# Nanobody design review: a bacterial polymerase nucleotidyl transferase domain-containing protein

Target sequence: MSKKEIEKILRRNKAILKKYKVSKVGIFGSFATGKTKKKSDVDLLVEFEDVIDLFDFVHLTDEIQKVLKVKVDLSTPDAIKPYIKPMILREVEWIEGL

Starting nanobody, numbered sequentially along the chain: DVQLVESGGGLVQAGGSLRLSCAASGFTFSESYMYWGRQAPGKGREWVSGINSNGRKAAYASSVKGRFTISRDNAKNTLYLQMNNLKPEDTALYYCVKLEYSLDPDDEDPGTYIYWGQGTQVTVSS

This is the structural model for those sequences.
Amino acid sequence: MSKKEIEKILRRNKAILKKYKVSKVGIFGSFATGKTKKKSDVDLLVEFEDVIDLFDFVHLTDEIQKVLKVKVDLSTPDAIKPYIKPMILREVEWIEGL
Amino acid sequence: DVQLVESGGGLVQAGGSLRLSCAASGFTFSESYMYWGRQAPGKGREWVSGINSNGRKAAYASSVKGRFTISRDNAKNTLYLQMNNLKPEDTALYYCVKLEYSLDPDDEDPGTYIYWGQGTQVTVSS
């Protein structure tokens, strides 16, 4: 699955993002792990308009997985450890118009 | 390692107040969002409240809004929950909670994990 395909599916499903008050969505890889094997999971970084319910975070992950039909690793900037956060933020590709 | 240690629970009469504390270590507390969760006897865990890193934004479950106040002291690495007008329905084990994106070794995928403390018991008698 390509980044363009992921972007297209998320644009079709904006209602999910609006339901959970997501303000930004970006795609990033597992660059900090040093893994040599290709991952099948989709790594998404989300920002919210407000402080979110933790169970809504899990439900959002599940809803995105249903529309992408692949495993999704969802994260937020505040959950990322400070020492790797600059590297992740530098690599993330934010999806415009969402 | 992330450590979250809750305290301040106890037995209180309906209408009373308690203040819970959570001592945090093993991460940069001042850059992390923090949360309170709870689990009543025989029920699943539920979200109670959350607060952003600088403490200026907070959110509450509808069942506690107006009665509970989340706060933090970043100088002391401590999270608080002020609970007022307590009801028997608030009886639960209360947990300090954080999200963390983890980069795992070869045997585990990277992902976002939810860390829960050991909990502090709050019992509200009618």

All structures here, and all gains, losses and neutral effects, were computed rather than measured.

## The CDR3 loop and the CDR1 tyrosines

Step 1, T112W, replaced a CDR3 threonine that lay against target F57 and hydrogen-bonded to target S75 and the L74 backbone. The mutation was computed to be unfavorable, so the starting sequence remained the working design. The variant could not be placed reliably, probably because tryptophan lacked the hydroxyl and needed much more room.

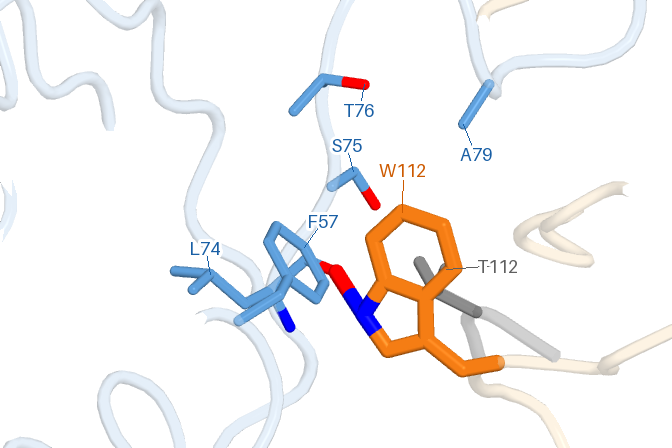
T112W beside target F57, L74 and S75, with the old side chain gray, the new one orange and target residues blue. Only one of the repeated predictions is pictured each time, with dashes for its possible hydrogen bonds; only those that persist from model to model count as bonds in the text.

Step 2 made S102D at a CDR3 serine with no consistent target contact. It was computed to be favorable and entered the working design. The aspartate had no steady partner either, while binder T28 gained contact with target P82 and binder Y101 lost target I84. These shifts did not clearly explain the gain.

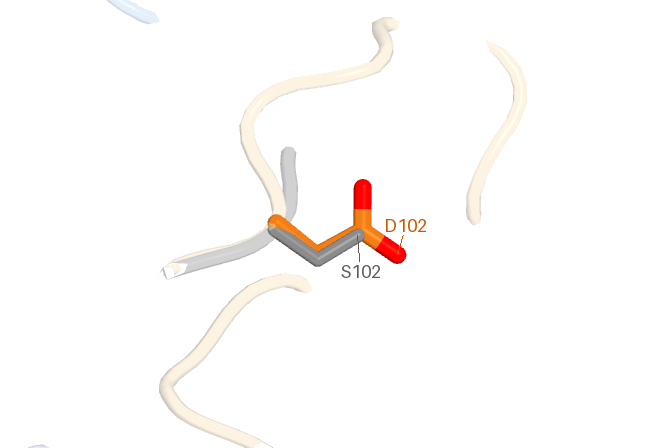
S102D, with no target residue near enough to be drawn.

In step 3, Y33H+Y35R changed two CDR1 tyrosines, the first resting on target V51 and D78, the second on target L54. The pair was computed to be strongly unfavorable and was dropped. No dependable pose emerged. More polar side chains may have suited this largely hydrophobic patch poorly, though neither mutation was tested alone.

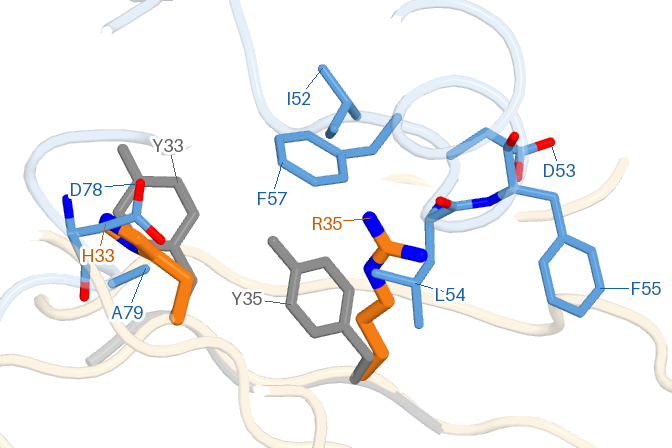
Y33H+Y35R laid onto the earlier design's pose, near target L54, F57 and D78.

Step 4, D109N, removed a CDR3 charge that formed a salt bridge with target K71 but also sat near the like-charged target D41. The computed effect was neutral, and the working design kept aspartate. Asparagine only grazed target K71, so lost attraction and relieved repulsion may have canceled.

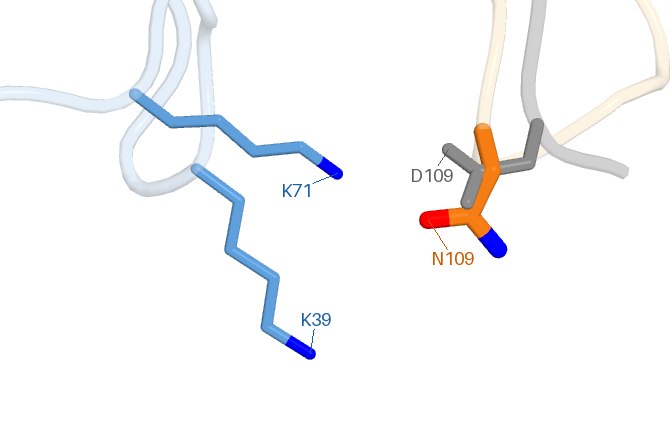
D109N with target K39 and K71.

Step 5 introduced P110Y at a CDR3 proline that just brushed target D73. This was computed to be highly unfavorable, and proline stayed. The complex had no reliable arrangement, perhaps because the loop, in this sequence, could not accommodate a large ring in place of proline.

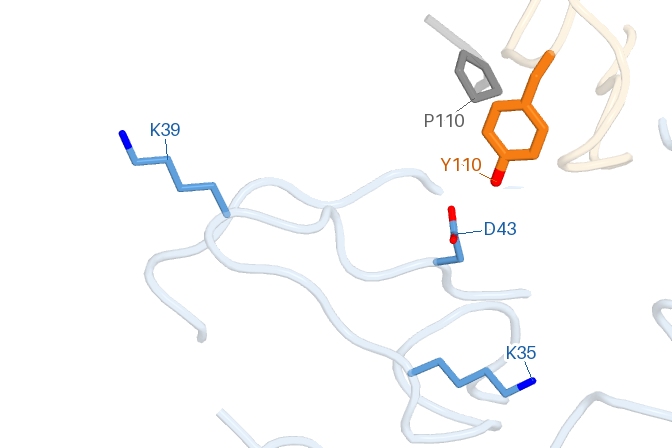
P110Y with target K35, K39 and D43.

## Binder position 101 and its neighbors

Step 6, Y101F, took the hydroxyl from a CDR3 tyrosine that sat among target F28, S75, I80 and I88 and paired its backbone with target A79. It was computed to be unfavorable and was not kept. Phenylalanine lay against target F57, S75, T76 and A79, adding a backbone hydrogen bond to target K81. New hydrogen bonds also appeared elsewhere, but binder T28, L103 and D109 lost contacts. Those losses and the ring's shift may have outweighed the additions.

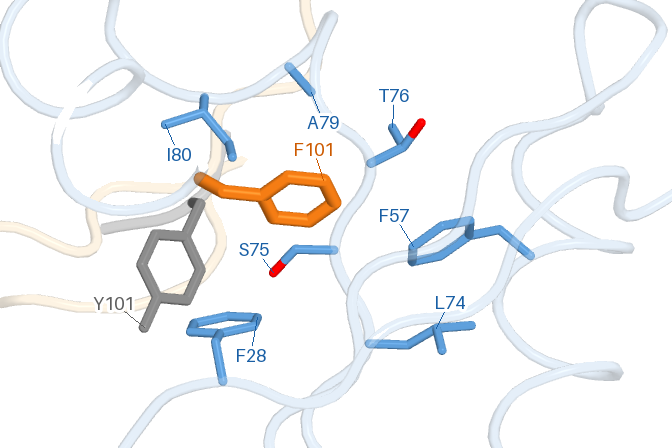
Y101F among target F28, F57, S75 and A79.

Step 7, K57G+Y101K, changed the same tyrosine along with a CDR2 lysine that lightly touched target E49, D50 and V51. Computed to be strongly unfavorable, the pair was discarded. There was no trustworthy pose. A charge in the hydrophobic pocket was a plausible cause, but the glycine could have contributed.

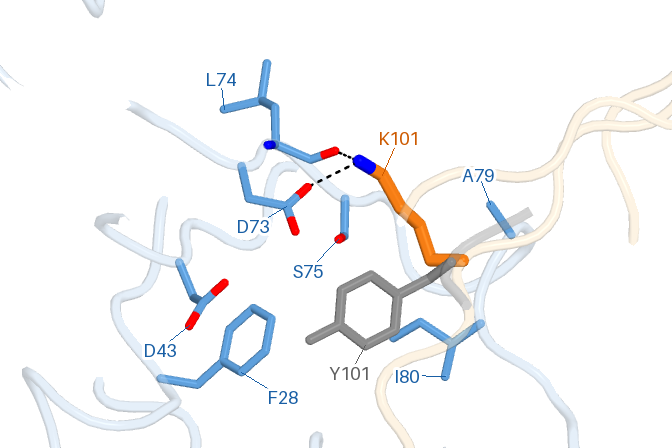
Y101K with target F28, D73, S75 and I80.

In step 8, L103M altered a CDR3 leucine in contact with target I84 and I88. The result was computed to be neutral, and leucine remained. Methionine held both contacts and also reached target M87, suggesting that a similarly sized hydrophobic side chain served about equally well.

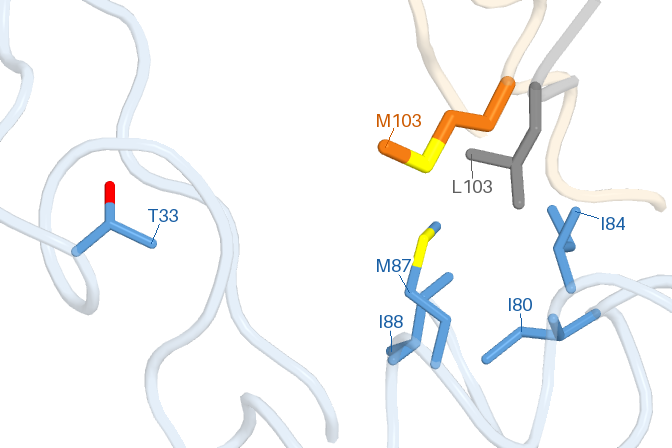
L103M with target I84, M87 and I88.

Step 9 was Y33N+E100G+T112P. Binder Y33 had covered target V51 and D78, binder E100 had formed a salt bridge with target K81, and binder T112 had hydrogen-bonded to target L74 and S75. The combination was computed to be very unfavorable and was set aside. It could not be placed with confidence. Lost contacts and altered loop geometry were both possible reasons, with no single mutation isolated.

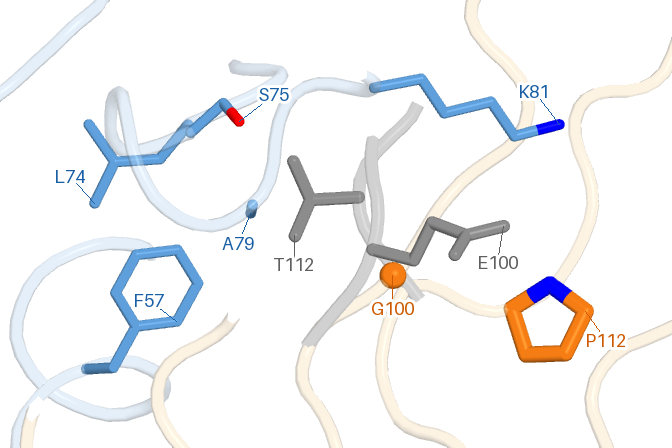
E100G+T112P laid onto the earlier design's pose, near target L74, S75 and K81.

Step 10, S32T+Y101H, changed a CDR1 serine that grazed target D78 and the tyrosine in the pocket of target F28, I80 and I88. This pair was computed to be favorable, and both were carried forward. Threonine still only grazed D78. Histidine sat much as phenylalanine had, but retained target I80 and hydrogen-bonded to the target T76 backbone. Meanwhile, the salt bridge to target K81 passed from binder E100 to D102. This polar network may have helped, although the two mutations' shares were unresolved.

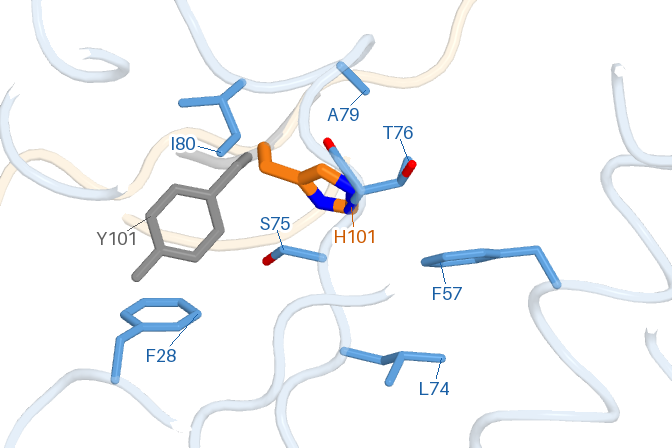
Y101H with target F57, T76, A79 and I80.

Step 11, L103V, shortened a leucine that now touched target F28, I80 and I88. It was computed to be unfavorable, leaving the working design unchanged. Valine reached only target I84, and binder H101 lost its contact with target F57 and its bond to target T76. Given the tolerance for methionine, reach seemed to matter here.

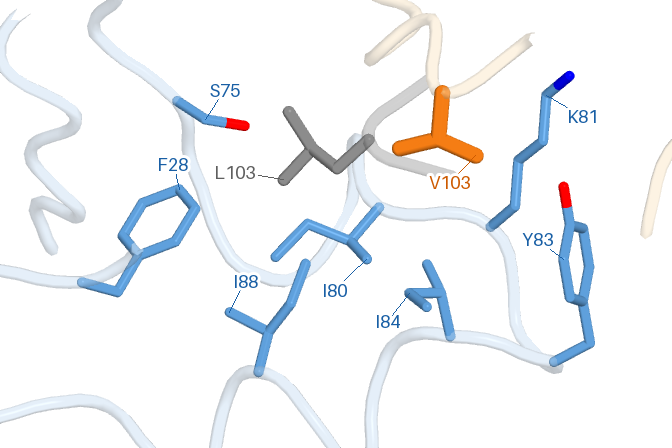
L103V with target F28, I80, I84 and I88.

## Along CDR3 and across to CDR1

Step 12 returned to P110Y, with the proline now lacking any steady target contact. Here the mutation was computed to be favorable, and it joined the working design. Tyrosine formed a hydrogen bond with target D43. Only S32T+Y101H distinguished this background from that of step 5, so that pair may have positioned the loop to accept the ring.

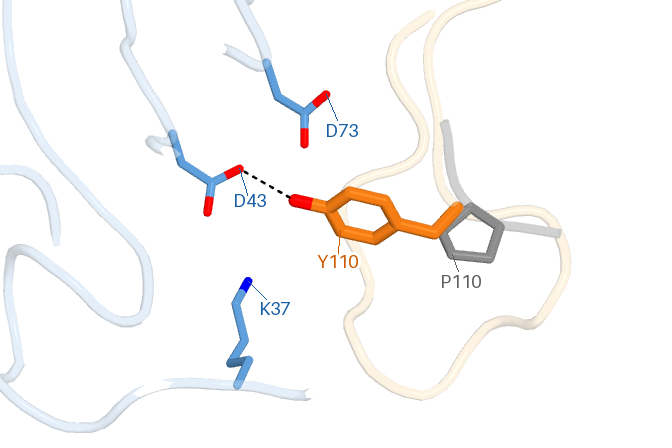
P110Y with target K37, D43 and D73.

Step 13 made E100I+H101Y+D109N. The glutamate had rested on target K81, the histidine had contacted target F57, S75, T76, A79 and I80, and the aspartate had no regular partner. Together they were computed to be favorable, and all were adopted. Isoleucine stayed against target K81, while asparagine skimmed target K39. The restored tyrosine reached target F28, I84 and I88 and kept the backbone bonds to target A79 and K81, and binder D102 gained a hydrogen bond to target Y83. Filling the pocket while preserving backbone pairing may have helped, but no mutation could be credited alone.

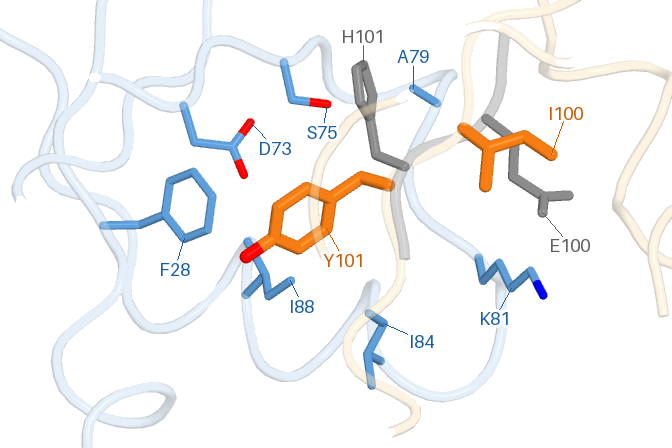
E100I+H101Y with target F28, K81, I84 and I88.

In step 14, Y33K+Y35R+L103T replaced the tyrosine on target V51 and D78, the tyrosine on target L54 and the leucine on target I84. The computed outcome was strongly unfavorable, and none was retained. No convincing pose was found. As in step 3, putting polar or charged groups against hydrophobic surface was a likely cost.

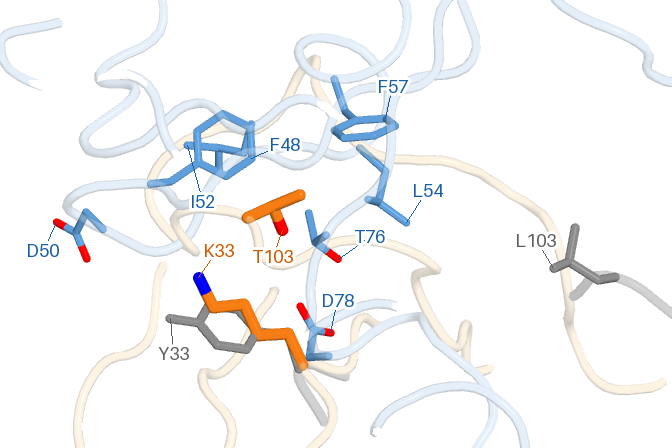
Y33K+L103T laid onto the earlier design's pose, near target D50, L54 and D78.

## The middle and base of CDR3

Step 15, P105D, changed a proline in marginal contact with target K35. It was computed to be unfavorable and was left out. Aspartate found no steady partner, and target I84 lost binder Y101 and L103 while gaining binder Y110. Proline may therefore have helped by shaping the loop.

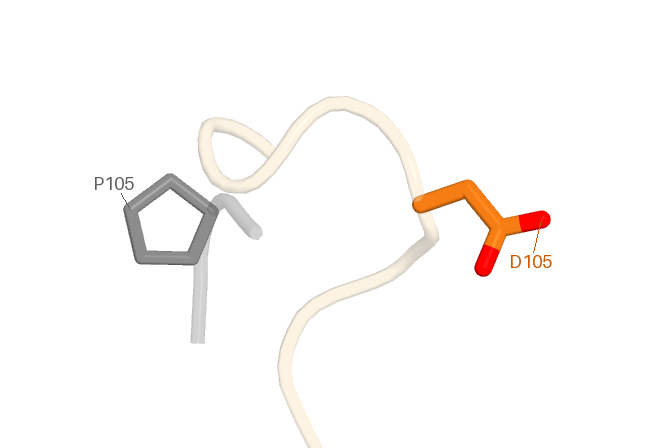
P105D, with the old binder laid onto the new pose and no target residue close enough to draw.

Step 16, D102I, replaced the aspartate that now formed a salt bridge with target K81 and a hydrogen bond with target Y83. The change was computed to be highly unfavorable, so aspartate stayed. Isoleucine made no lasting contact, and binder Y101 lost its backbone bond to target K81. The carboxylate had apparently come to anchor this stretch.

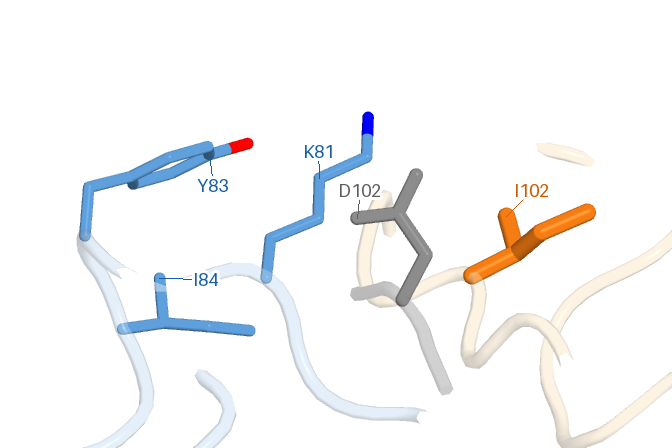
D102I with target K81, Y83 and I84.

Step 17 made I114T, where isoleucine leaned on target L54. This was computed to be strongly unfavorable and was not adopted. Threonine scarcely reached L54, and hydrogen bonds from binder E108 to target K39 and binder T112 to target S75 disappeared. Hydrophobic packing at the base of CDR3 probably supported the loop beyond it.

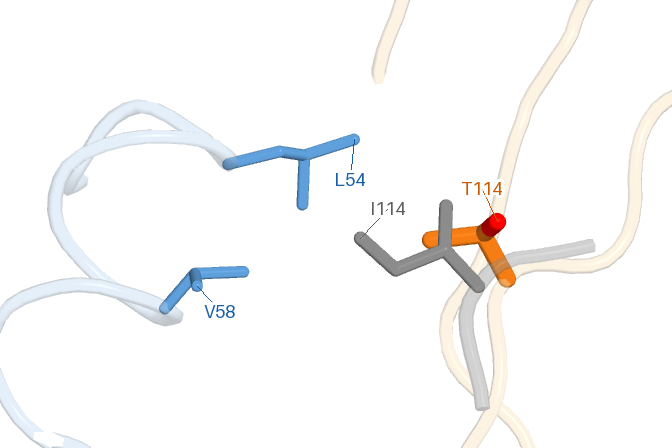
I114T with target L54 and V58.

## The whole interface

The best design came from step 13. It carried S32T+E100I+S102D+D109N+P110Y and was computed to be far more favorable than the start, with a confidently predicted interface.

Final sequence: DVQLVESGGGLVQAGGSLRLSCAASGFTFSETYMYWGRQAPGKGREWVSGINSNGRKAAYASSVKGRFTISRDNAKNTLYLQMNNLKPEDTALYYCVKLIYDLDPDDENYGTYIYWGQGTQVTVSS

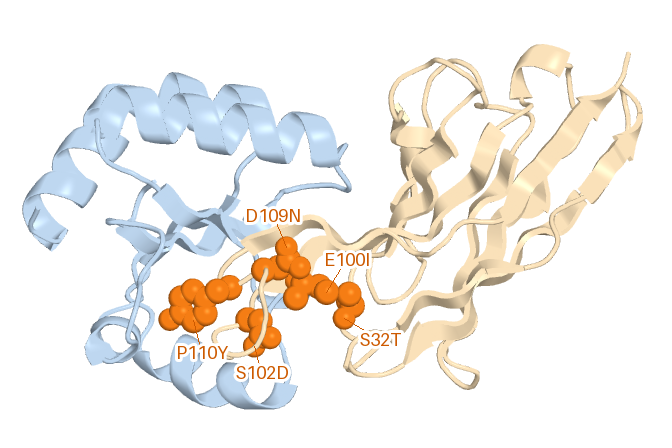
The final complex, with the target pale blue, the binder pale orange and side chains that differ from the start as orange spheres.

The predictions favored a binder centered on CDR3. At binder position 101 they favored a ring with a polar group, ultimately tyrosine, packed among target F28, I80, I84 and I88 with its backbone paired to target A79 and K81. Beside it, they favored aspartate at 102 for target K81 and Y83, and leucine or methionine at 103. The small hydroxyl-bearing binder T112 suited target D73, L74 and S75, whereas tyrosine at binder 110 depended on the surrounding sequence. The patch at target V51 and L54 was best served by aromatic or aliphatic cover from binder Y33, Y35 and I114.

The predictions disfavored tryptophan at binder 112, phenylalanine at 101, isoleucine at 102, shortening 103 to valine, exchanging P105 for aspartate and a smaller polar residue at 114. Positive charges at binder 33, 35 and 101 also looked worth avoiding, although they were tested only in combinations.